# Mutating an antibody Fv against a Sporomusa ThiS family protein

The target is a ThiS family protein from Sporomusa.

Target sequence: MVLEVRLFATLRNYFPDKPGGVLSMEAAEGSTIDELIARLPLNPDEIKIIMVNGVQAQPGQALKSGDRVGLFPPVGGG

Starting Fv, numbered sequentially along each chain: VH: EVQLVESGGGLVQPGGSLRLSCAASGLTLSSSFMSWVRQAPGKGLEWVSVFTNNGKAYNADSVKGRFTISRDNSKNTLYLQMNSLRAEDTAVYYCARGKNISIFDVWGQGTTVTVSS VL: DIQMTQSPSSLSASVGDRVTITCRASQSKGGSRNWYQQKPGKAPKLLIYAASDLESGVPSRFSGSGSGTDFTLTISSLQPEDFAIYYCQEFYFSSKTYTFGPGTKVDIK

The predicted pose of the binder on its target:
């Protein structure tokens, strides 16, 4: 399956050559959000909010083809 | 050749302290996710602690406040400081590397810690 | 707390048999799902990661699949070197924790 992943704010710095911080990622059908994130070079504490199709993701949420995943860092001084 | 070699295991009394070392060759620890995983005699695997490539530590609840994972980049060596040891801490302790946070794709041979009076 | 079970806990099989091991988490959501092999006196070895991806150098007779909180390891034709203990493992991004299953012993019949 193919997924769109969008990195927001400072997370875009991990992929400076990707316009708007947007990636196309392949994963096996029924992959979890945890499995998708683990393939990225991100440290776990750098992600505060995970959105799937505009809705905050549940922990371990299963993904399907065409899902749009948004990754947001902590805001403020934290 | 990628290799992890643990050392520092031994016999220690309850309440005692011990520091384990894991020397790495063929890989750079500062670019890896490094963990300690233990196995009690005749039992399964239990994750203990992880040190991320950017210097954050996460610990299993069973060892929080007692064990501290750390890394010395100049020696390419991972450490586990174990304080307030208990009989249930008796195990073989493996050093393990993950190329991502979720897995353990390189393992050492283990070092044995026995906590007994 | 998240507990994992493995089914069966042990089995006896012959060379050439097809073997399936199932791992189940106690939560309704899964994590990042992986499989390891451990032979006596040796460290574990990664076989499968992300439920179905084969680790480099692992024979193609090993395969994995996942469904919800359940995931399976299949050995399509058991070989003499495959007699070992198999552990499932999950990593949970939200809690930054790892959980192993209790293991499945595969013995020669």

All structures and outcomes described here are computational predictions rather than laboratory measurements.

## Round 1: VL Phe93→Arg

VL Phe93→Arg was predicted to weaken binding. In CDR-L3, the phenylalanine had rested against the target's Asp34, Ile37, Pro44, Ile47 and Ile50. Arginine kept the backbone hydrogen bond to Asp34 but packed only on Ile37, and the hydrogen bond from VH Thr52 to target Asn43 also disappeared. A charged side chain probably suited this largely hydrophobic patch poorly.

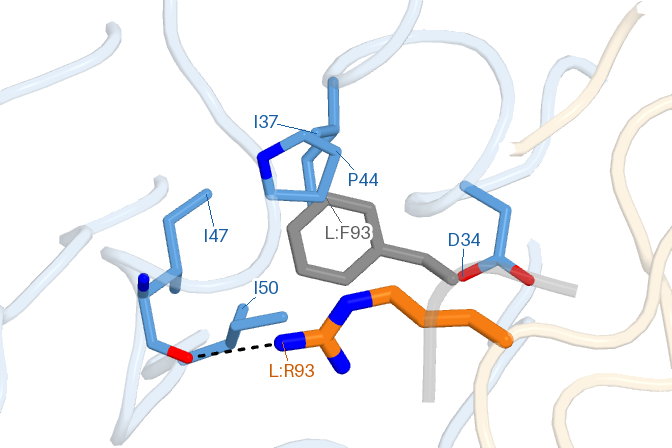
VL Phe93→Arg near target Asp34, Ile37, Pro44, Ile47 and Ile50, with the old side chain gray, the new one orange and target residues blue. Each close-up shows one of several predicted models, with close polar atoms joined by dashes; the text goes by what most predictions agree on, which may be fewer bonds.

## Round 2: VH Asn100→Val

Predicted affinity decreased with VH Asn100→Val. This CDR-H3 asparagine had touched Ala38 on a target helix, whereas the valine variant could not be placed reliably. Losing the polar amide or adding a branch beside the backbone may have been responsible.

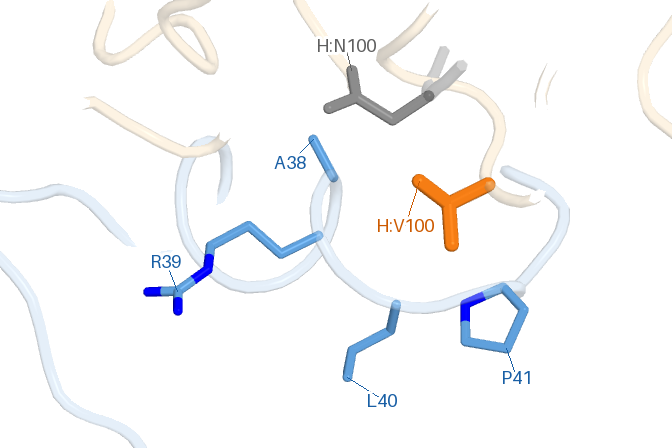
VH Asn100→Val beside target Ala38, Arg39, Leu40 and Pro41.

## Round 3: VL Lys29→Ile

With VL Lys29→Ile, the modelled interface deteriorated. The lysine, in CDR-L1, had lain against Pro59 in a target loop. Isoleucine might seem a natural partner for proline, but its binding geometry was uncertain, and the original contact does not explain why.

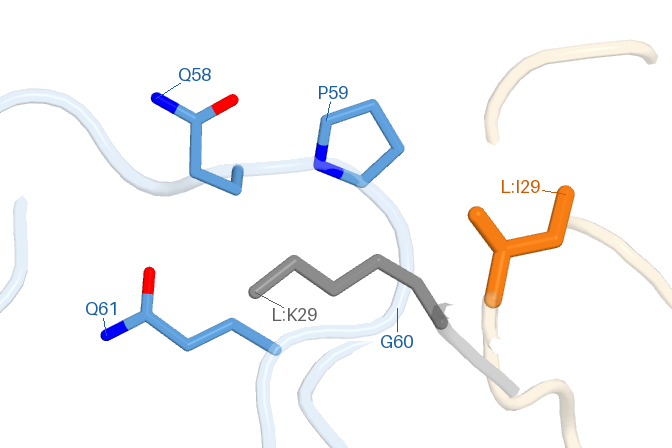
VL Lys29→Ile beside target Gln58, Pro59, Gly60 and Gln61.

## Round 4: VH Asn100→Ile

VH Asn100→Ile was expected to reduce affinity sharply. The asparagine's contact with target Ala38 again gave way to an unreliable model. Valine and isoleucine are both nonpolar and β-branched, and the larger fared worse, suggesting little tolerance for branched hydrophobic bulk here.

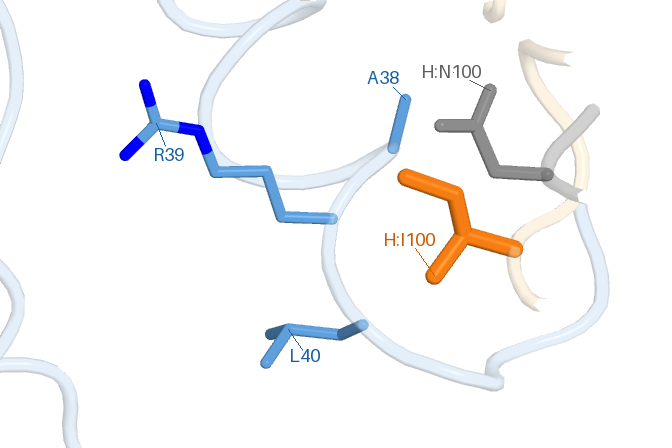
VH Asn100→Ile beside target Ala38, Arg39 and Leu40.

## Round 5: VL Gly30→Lys / Phe91→His

Together, VL Gly30→Lys / Phe91→His were predicted to diminish binding greatly. The glycine had only grazed the target's Thr32, Asp34 and Gly60, and the phenylalanine only Asp34. No dependable complex emerged. Such faint contacts explain little, and neither mutation could be blamed individually.

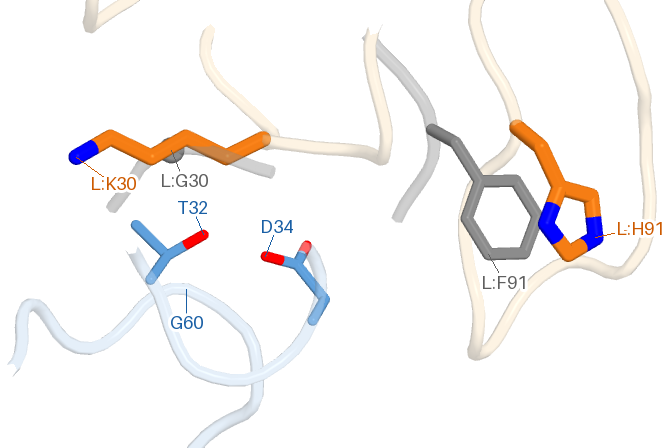
VL Gly30→Lys / Phe91→His near target Thr32, Asp34 and Gly60.

## Round 6: VL Phe93→Gly

The modelled interface deteriorated severely after VL Phe93→Gly. Glycine removed the ring that had covered the target's Ile37, Pro44, Ile47 and Ile50, and the Fv's position became uncertain. Alongside the arginine result, this suggested that the site needed a substantial nonpolar side chain.

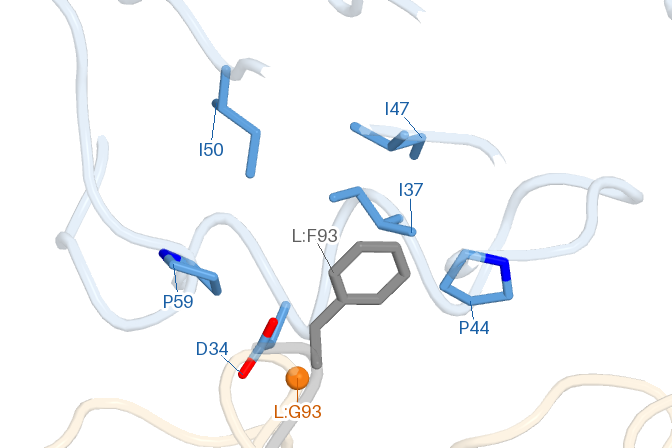
VL Phe93→Gly near target Asp34, Ile37, Pro44, Ile47, Ile50 and Pro59.

## Round 7: VL Arg33→Lys

VL Arg33→Lys was predicted to weaken binding. The arginine had formed a salt bridge and a backbone hydrogen bond with target Glu35, plus a hydrogen bond to the backbone of target Gly30. Lysine preserved the charge but gave no trustworthy arrangement. Arginine's longer reach and broad, hydrogen-bonding guanidinium group probably mattered too.

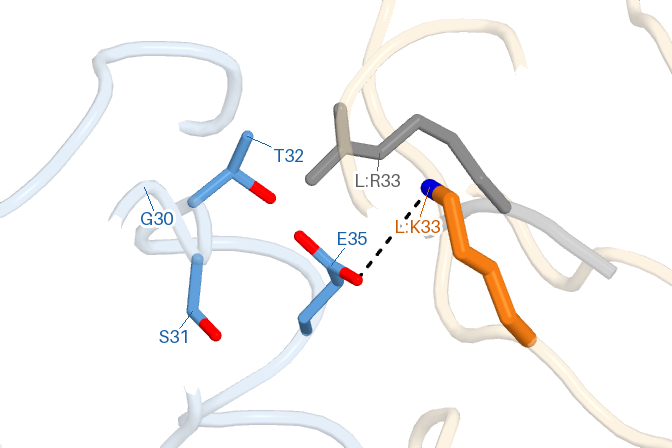
VL Arg33→Lys beside target Gly30, Ser31, Thr32 and Glu35.

## Round 8: VL Lys29→Ser / Gly31→Ala

Predicted affinity increased with VL Lys29→Ser / Gly31→Ala, and this variant became the template. Serine gave up the lysine's contact with target Pro59 and found no stable partner. Alanine packed against target Glu35, replacing the glycine's backbone hydrogen bond to target Thr32.

The Fv also shifted on the target. VH Phe33 gained contacts with the target loop at Pro41, Leu42 and Asn43, while VL Arg33 lost its hydrogen bonds to target Gly30 and Glu35, and VL Ser32 left Glu35. The new aromatic packing may have outweighed those losses, though neither mutation could be credited alone.

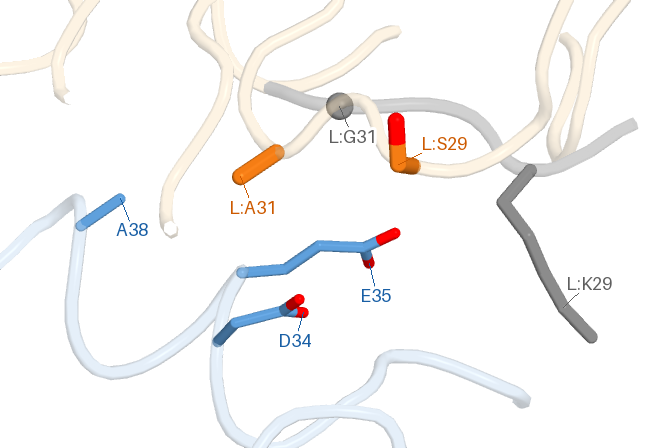
VL Gly31→Ala / Lys29→Ser near target Asp34, Glu35 and Ala38, with the old binder superimposed on the new pose.

## Round 9: VH Thr52→Asn / VL Ala31→Pro

The combination VH Thr52→Asn / VL Ala31→Pro was expected to reduce affinity steeply. In the template, the threonine touched target Asn43 and the alanine target Glu35; the variant's contacts could not be established. Proline may have strained CDR-L1, or asparagine may have fitted CDR-H2 poorly.

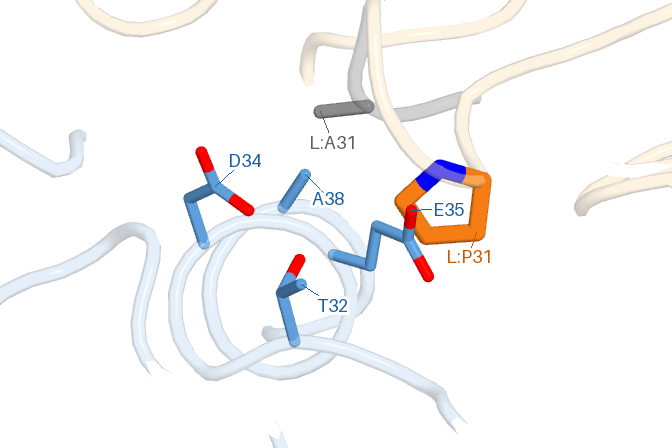
VL Ala31→Pro near target Thr32, Asp34, Glu35 and Ala38, with the variant overlaid on the earlier design's pose.

## Round 10: VH Asn53→Asp / Ser102→Asn

A large decrease in predicted affinity followed VH Asn53→Asp / Ser102→Asn. The asparagine had hydrogen-bonded to the backbone of target Pro41, and the serine had contacted target Ala38. The variant lacked a convincing binding mode. Aspartate's side chain cannot donate a hydrogen bond to proline's carbonyl, although crowding at VH position 102 was another possible cause.

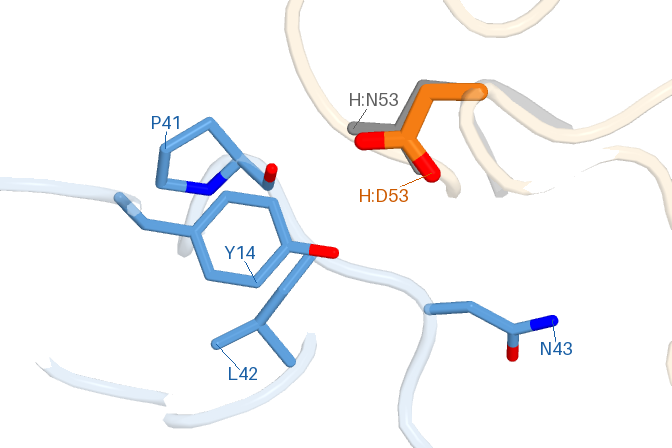
VH Asn53→Asp near target Tyr14, Pro41, Leu42 and Asn43, with the variant overlaid on the earlier design's pose.

## Round 11: VH Asn54→Ser

VH Asn54→Ser was predicted to weaken binding considerably. This CDR-H2 asparagine had hydrogen-bonded to target Asn43 and packed against both it and Glu46. With serine, the complex was poorly defined, perhaps because the shorter side chain could not reach those partners.

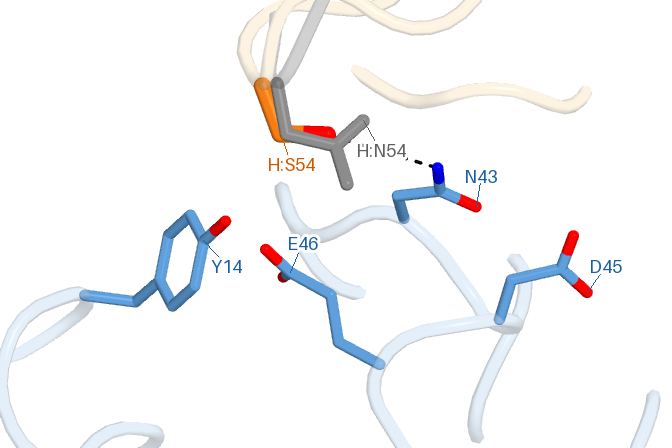
VH Asn54→Ser beside target Tyr14, Asn43, Asp45 and Glu46.

## Round 12: VH Ile101→Val

After VH Ile101→Val, the modelled interface deteriorated markedly. The isoleucine had pressed against target Pro44 from CDR-H3, whereas valine yielded no reliable placement. Only one carbon separates the two, which suggested that this hydrophobic contact depended on a close fit.

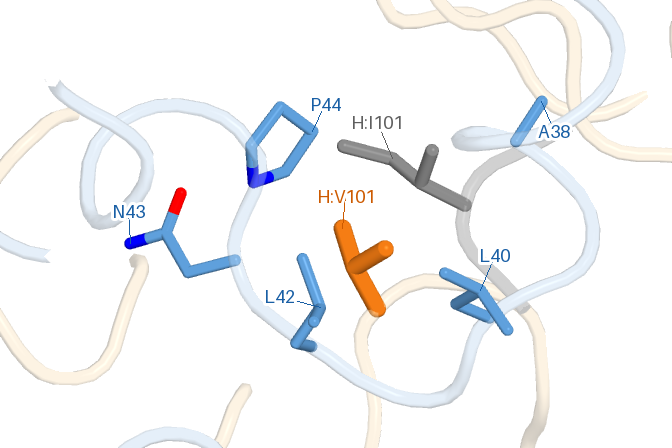
VH Ile101→Val near target Ala38, Leu40, Leu42, Asn43 and Pro44.

## Round 13: VH Asn53→Tyr / VL Phe93→Tyr

VH Asn53→Tyr / VL Phe93→Tyr was predicted to diminish binding strongly. The asparagine had bonded to the backbone of target Pro41, while the phenylalanine lay against the target's Asp34, Ile37, Pro44 and Pro59. The variant's orientation remained unresolved. Losing the amide in VH or adding a hydroxyl to the nonpolar patch in VL could each have contributed.

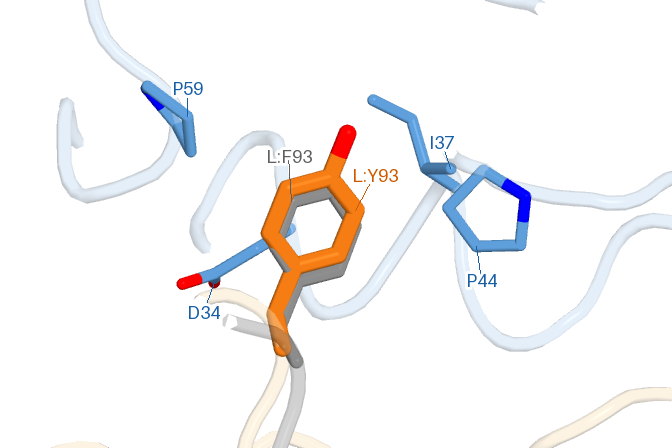
VL Phe93→Tyr near target Asp34, Ile37, Pro44 and Pro59.

## Round 14: VL Ser94→Trp

VL Ser94→Trp was predicted to boost binding and was carried into the template. The serine had made no consistent contact. Tryptophan hydrogen-bonded to target Asp34 and packed against it, Ile37, Ile47, Ile50 and Pro59. Its indole combines a broad nonpolar face with a hydrogen-bond donor, which plausibly suited a hydrophobic patch edged by an acid.

Elsewhere, VH Asn54 gained a hydrogen bond to target Glu46, VH Tyr58 met target Asp45, and VL Phe93 reached target Ala38. VH Phe33 and Asn54 stopped packing on target Asn43, and VH Ser102 left Ala38.

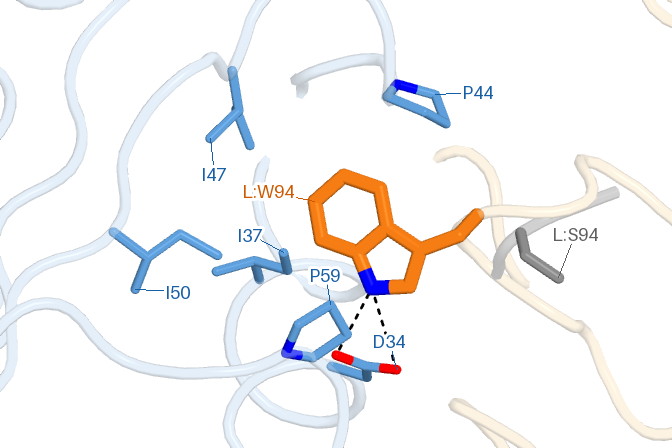
VL Ser94→Trp near target Asp34, Ile37, Pro44, Ile47, Ile50 and Pro59.

## Round 15: VL Phe93→Leu

The modelled interface improved with VL Phe93→Leu, which joined the template. Leucine kept the phenylalanine's contacts with the target's Ile37, Ala38 and Pro44, and exchanged Ile47 for Asp34. VH Asn54 regained packing on target Asn43 but lost its bond to Glu46, while the VH Tyr58 contact with target Asp45 and the VL Trp94 contact with target Ile47 lapsed.

Unlike arginine or glycine, leucine preserved nonpolar bulk, and it may have fitted beside the new tryptophan more easily than a second ring. It was tried only with that neighbour present.

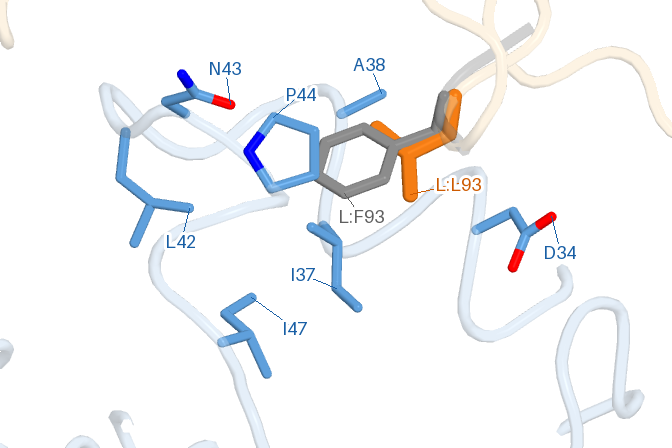
VL Phe93→Leu near target Asp34, Ile37, Ala38, Leu42, Asn43, Pro44 and Ile47.

## The resulting design

The best design carried VL Lys29→Ser / Gly31→Ala / Phe93→Leu / Ser94→Trp. Its interface was modelled with confidence, and its predicted affinity had increased greatly over the starting Fv.

Final sequence: VH: EVQLVESGGGLVQPGGSLRLSCAASGLTLSSSFMSWVRQAPGKGLEWVSVFTNNGKAYNADSVKGRFTISRDNSKNTLYLQMNSLRAEDTAVYYCARGKNISIFDVWGQGTTVTVSS VL: DIQMTQSPSSLSASVGDRVTITCRASQSSGASRNWYQQKPGKAPKLLIYAASDLESGVPSRFSGSGSGTDFTLTISSLQPEDFAIYYCQEFYLWSKTYTFGPGTKVDIK

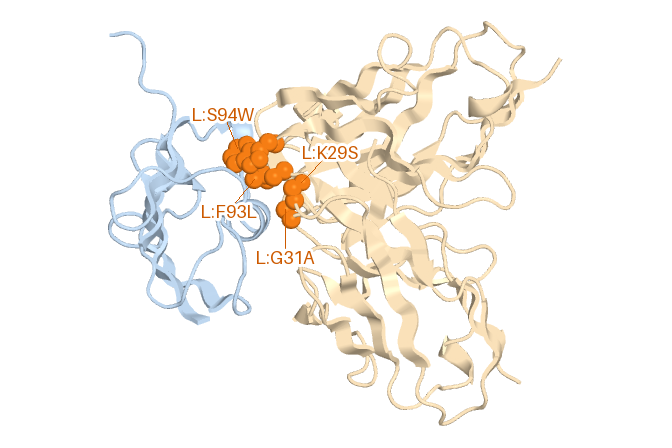
The whole final complex, with the target pale blue, the binder pale orange and side chains that differ from the start shown as orange spheres.

## What this target wants from a binder

The predictions favored nonpolar coverage of the target's Ile37, Ala38, Pro44, Ile50 and Pro59. Leucine at VL 93, tryptophan at VL 94 and isoleucine at VH 101 supplied it, with the tryptophan also bonding to target Asp34. Beside them, VH Phe33 covered target Pro41 and Leu42, and the small VL Ala31 rested on Asp34.

Around this core, the models favored well-matched polar groups. Asparagines at VH 53 and 54 bonded to the target's Pro41 backbone and Asn43, respectively, and VH Asn100 lay against target Ala38 and Arg39. In the final model, VH Tyr58 bonded to target Asn43 and Asp45, while VL Arg33 and Lys96 formed salt bridges with target Glu35 and Asp45, respectively.

The predictions argued against arginine or glycine at VL 93, isoleucine at VL 29, and branched hydrophobic residues at VH 100. They also disfavored shortening VH Asn54, VH Ile101 or VL Arg33, even to a chemically similar residue.